User: How can a nanobody grip a site where exposed strand backbone and greasy side chains lie right beside charged groups? The target is the bacterial protein TdcF.

Target sequence: MVFISGQLPINPATGEMPEGVSAQTEQSLKNLEAILNEAGCTFDNVVKSTCYLADMSYFGEMNAVYGKYFKGDYPARAAFAVKELPKKALVEIEMIAAK

Starting nanobody: EVQLVESGGGLVQAGDSLRLSCTASGRTIDSYLMAWFRQAPGKEREFVSVILWRSGISDYADSVRGRFSISADSAKNTVYLQMNSLKPEDTAVYYCAVPRNIVVVKSLDPKYVHHWGQGTQVTVSS

Advisor: It has to satisfy each kind of chemistry. In the starting model, binder CDR3 residues N101, V103 and V105 form backbone hydrogen bonds with target S5, F3 and M1, respectively. Binder L33, V50 and L52 gather around the target's F3 ring, and binder R54 forms a salt bridge with target E92. All structures and binding effects here are computed, and only experiments could confirm them.

User: What does Y112->F do in the binder's CDR3?

Advisor: Predicted binding is essentially unchanged, so the starting sequence remains the working design. The tyrosine has no lasting contact with the target at this stage. The phenylalanine cannot be placed reliably, which leaves the structural effect of removing the hydroxyl uncertain.

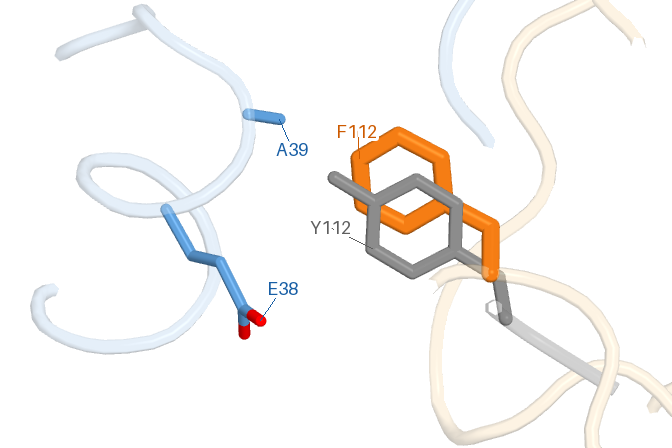
Y112->F is shown with the old side chain in gray, the new one in orange, and target E38 and A39 in blue. Throughout, dashed lines are the polar contacts of just the one model drawn; the text goes by what most predictions agree on, which may be fewer bonds.

User: And D30->E, in CDR1?

Advisor: This variant scores level with the working design and is set aside. The aspartate only grazes target K87. Glutamate offers the same charge with a longer reach, but finds no consistent partner.

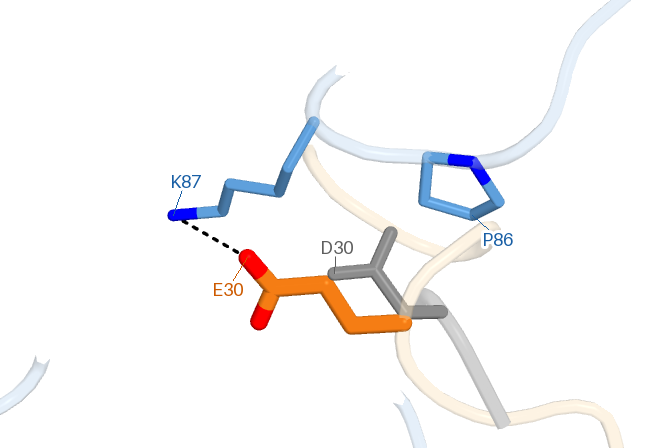
D30->E is shown with target P86 and K87.

User: What about Y32->T in the same loop?

Advisor: Predicted binding is stronger, and T32 enters the working design. The tyrosine has no settled contact, whereas threonine hydrogen-bonds to target E94 and the backbone of target G6, and its own backbone bonds to target S5. Binder S31 also gains a hydrogen bond to S5, although binder N101 loses its side-chain bond there and binder I102 loses contact with target A39. A smaller polar residue probably lets CDR1 settle against this polar patch.

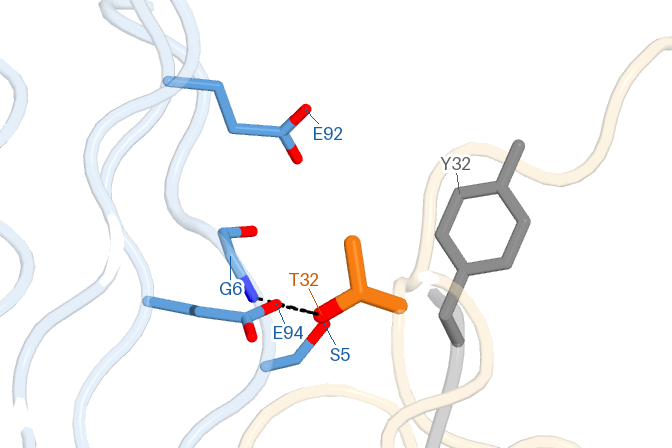
Y32->T is shown with target S5, G6, E92 and E94.

User: How does D59->T in CDR2 fare?

Advisor: It makes no appreciable difference in silico, so D59 stays. Aspartate and threonine both rest against target F3, which suggests that this contact does not depend on a negative charge.

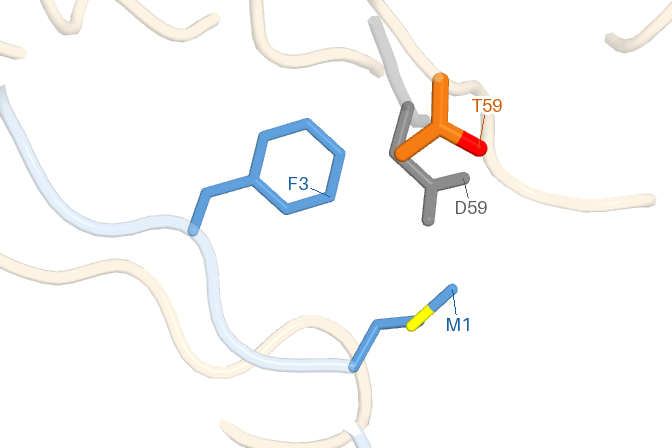
D59->T is shown with target M1 and F3.

User: What happens with I57->K + K106->E, in CDR2 and CDR3?

Advisor: The pair scores above the working design, and both changes are carried forward. Binder I57 touches target F3, K48 and I96. The lysine keeps the K48 and I96 contacts, gives up F3, and brings its positive charge close to that of K48. Binder position 106 has no regular target partner before or after.

These contacts do not explain the gain, since neighboring like charges usually repel. Neither change is tested alone, so neither can take the credit.

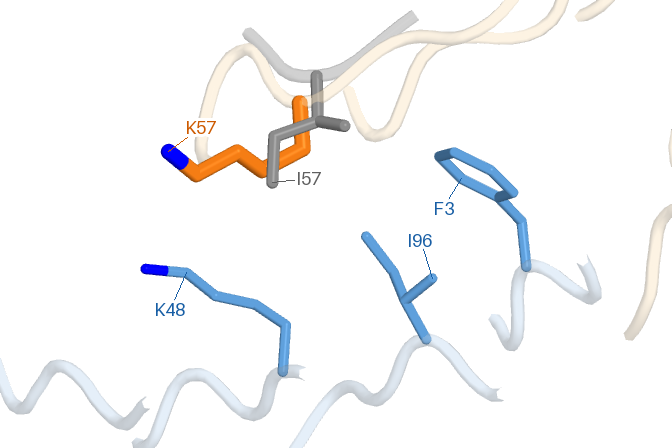
I57->K is shown with target F3, K48 and I96.

User: What about N101->M in CDR3?

Advisor: It is predicted to impair binding severely, and N101 stays. Methionine preserves the backbone bond to target S5 and the contact with target I35, but loses the asparagine's hydrogen bond to target Q7. Binder L33 also loses contact with target I4. A longer, nonpolar side chain may fit poorly here even when the backbone still pairs.

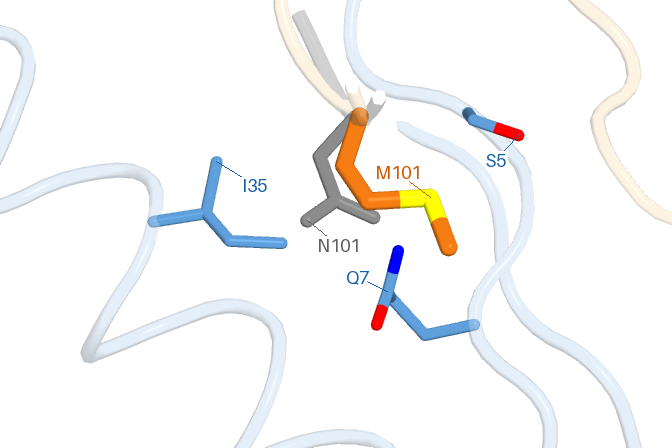
N101->M is shown with target S5, Q7 and I35.

User: And its neighbor, I102->F?

Advisor: This variant outperforms the working design in silico and replaces it. Isoleucine touches target V2 and I35, while phenylalanine reaches those plus I4, E38 and A39. The broad ring seems to fill the largely nonpolar space between the target's strand and helix more completely. The gain comes despite binder N101 losing its hydrogen bond to target Q7.

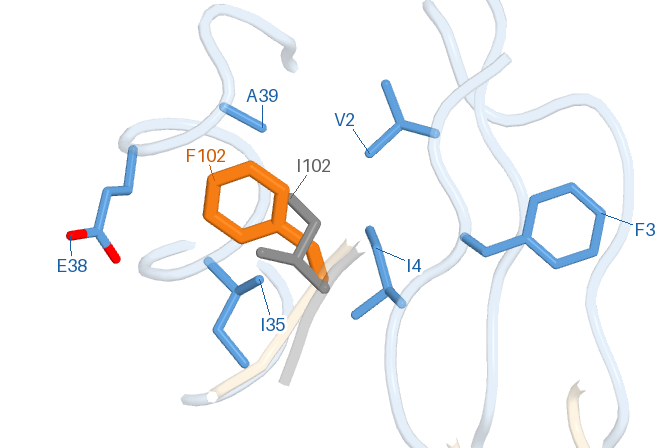
I102->F is shown with target V2, F3, I4, I35, E38 and A39.

User: What comes of D30->S + Y112->H, in CDR1 and CDR3?

Advisor: Predicted binding holds about steady, and neither change is kept. Serine loses the aspartate's faint contact with target K87. Binder Y112 now lies against target E38 in the working design, and histidine gives that up. Meanwhile, binder E106 gains a hydrogen bond to the backbone of target M1, and binder V105 loses its packing against M1. These shifts may offset each other, or each may matter little.

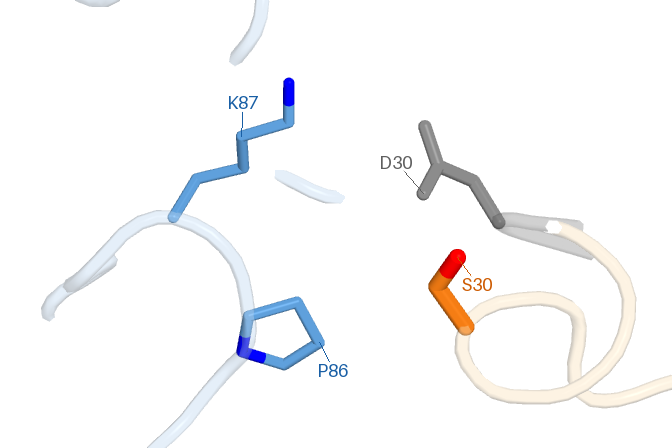
D30->S is shown with target P86 and K87.

User: How about N101->M + D109->G, both in CDR3?

Advisor: The variant scores far below the working design and is dropped. Binder position 109 makes no sustained target contact with either residue. Methionine at 101 keeps the bond to target S5 and the contact with target I35, while binder Y112 loses touch with target E38.

Methionine is the likely cause, given its earlier result alone, though glycine could also loosen the loop. The working design already lacks the bond to target Q7, so losing that bond cannot explain both methionine results.

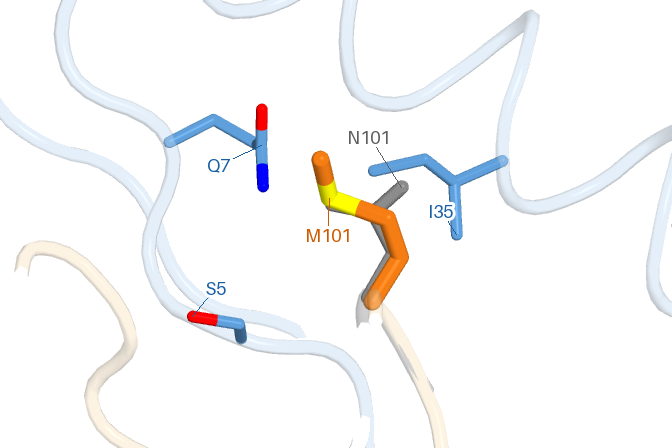
N101->M is shown with target S5, Q7 and I35.

User: What does N101->D do?

Advisor: It performs on a par with the working design in silico, and N101 is retained. Aspartate keeps the same backbone bond to target S5 and the same contact with target I35. It closely matches asparagine in size and shape, so this position may favor a short polar side chain, with or without a negative charge.

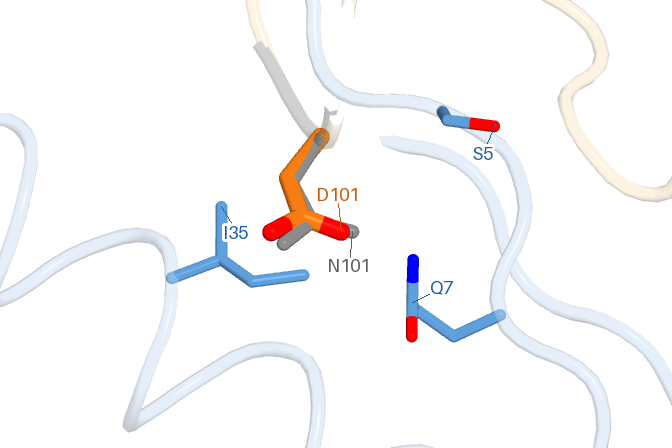
N101->D is shown with target S5, Q7 and I35.

User: Back in CDR1, what about I29->F + D30->S?

Advisor: The predicted effect is negligible, so the working design stands. Neither isoleucine nor phenylalanine at 29 engages the target consistently. At 30, a glancing contact with target K87 gives way to an equally light one with target L8.

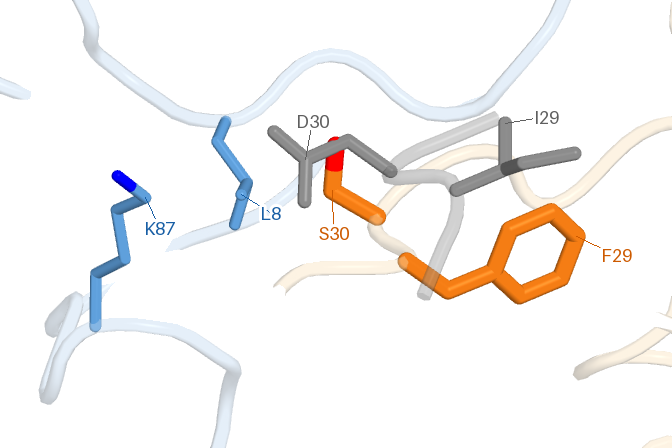
I29->F + D30->S is shown with target L8 and K87.

User: And I29->F alone?

Advisor: It scores about the same as the working design and is not adopted. Again, neither side chain has a lasting target partner. Added hydrophobic area presumably offers little without a target surface to cover.

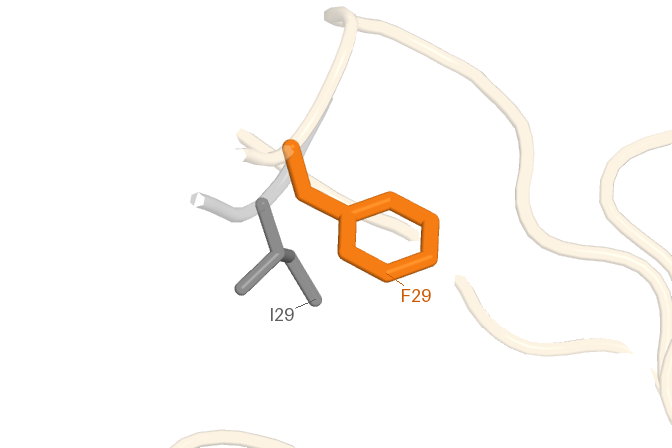
I29->F is shown with no target residue close enough to be drawn.

User: What is the result of N101->H + V104->L in CDR3?

Advisor: Predicted binding is much weaker, and both changes are discarded. Histidine maintains the backbone bond to target S5 and the contact with target I35, and leucine touches target V2 as valine does. The contacts therefore leave the drop unexplained. A bulky ring at 101 would conflict with the apparent preference for short side chains, but the leucine could also contribute.

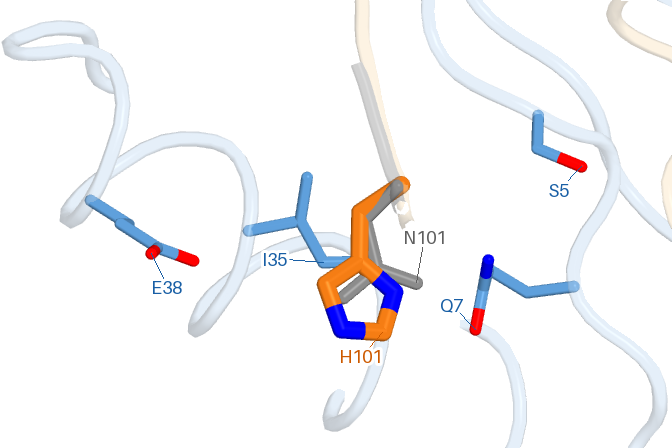
N101->H is shown with target S5, Q7, I35 and E38.

User: How does S31->G + F102->D fare, in CDR1 and CDR3?

Advisor: It is predicted to destabilize the complex greatly and is not kept. In the working design, binder S31 hydrogen-bonds to target S5, and binder F102 covers target V2, I4, I35, E38 and A39. Neither replacement can be positioned with confidence, so the new contacts are unknown. Glycine removes a hydroxyl, and aspartate would bring a negative charge to a greasy patch beside target E38. Either or both could be costly.

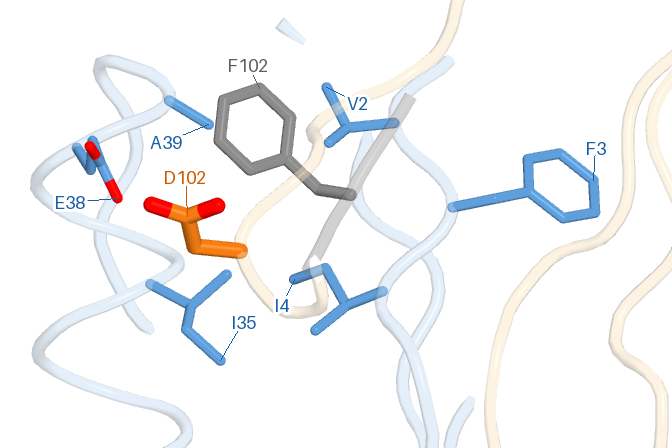
F102->D is shown laid onto the working design's pose, with target V2, F3, I4, I35, E38 and A39.

User: What about V50->M + L52->Y in CDR2?

Advisor: This pair underperforms by a wide margin in silico, so V50 and L52 stay. Both new residues still touch target F3. The tyrosine keeps the contact with target E94, loses target I96, and gains contact with target I4, including a hydrogen bond to its backbone. Binder S31 and T32, however, lose their bonds to target S5. The added bulk may push CDR1 out of place, though the effects of the two changes cannot be separated.

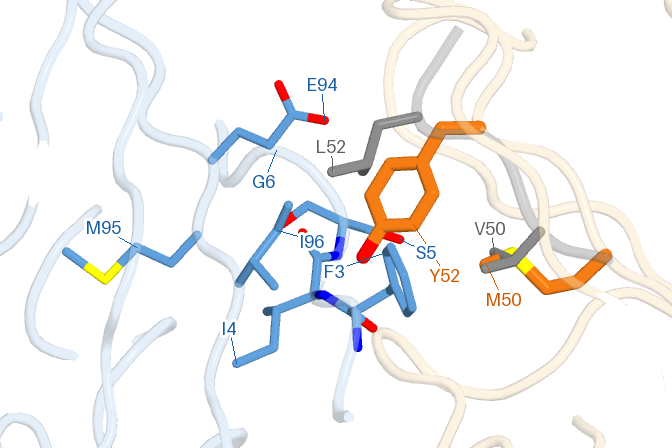
V50->M + L52->Y is shown with target F3, I4, S5, G6, E94, M95 and I96.

User: And V103->Y in CDR3?

Advisor: Predicted binding is far weaker, and the valine stays. The backbone hydrogen bond to target F3 survives, while binder Y112 loses its contact with target E38. That hardly explains so large a drop, since the variant containing H112 loses the same contact without penalty. The large ring may instead disturb the shape of CDR3.

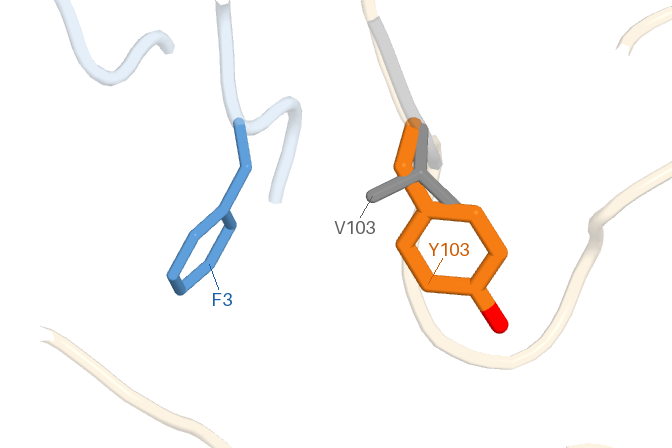
V103->Y is shown with target F3.

User: Which design comes out best overall?

Advisor: It is the working design carrying Y32->T + I57->K + I102->F + K106->E. Its predicted binding is far stronger than that of the starting nanobody, and its interface is modelled with moderate confidence.

Final sequence: EVQLVESGGGLVQAGDSLRLSCTASGRTIDSTLMAWFRQAPGKEREFVSVILWRSGKSDYADSVRGRFSISADSAKNTVYLQMNSLKPEDTAVYYCAVPRNFVVVESLDPKYVHHWGQGTQVTVSS

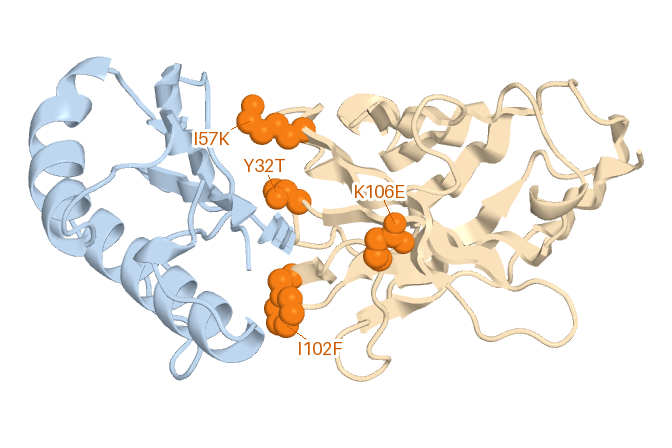
The whole final complex is shown with the target in pale blue, the binder in pale orange, and side chains that differ from the start as orange spheres.

User: So what does this target want from a binder?

Advisor: The predictions favor a CDR3 whose backbone at 101, 103 and 105 pairs with target S5, F3 and M1. Along that stretch, they prefer a short polar asparagine or aspartate at binder 101, a phenylalanine at 102 to span the target's strand and helix, and a compact valine at 103. In CDR1, they favor a small polar threonine at 32, which joins binder S31 in hydrogen bonding around target S5 and G6.

The best model also keeps the aliphatic binder residues L33, V50 and L52 around target F3, while binder R54 and S55 make polar links to target E92 and E94, respectively. Binder K57 and E106 are supported only as a pair, and the changes tried at 29, 30, 59 and 112 make little difference.

The predictions argue against methionine at binder 101 and tyrosine at 103. On the less direct evidence of paired changes, they also discourage histidine at 101, extra bulk at 50 and 52, and trading the ring at 102 for a negative charge.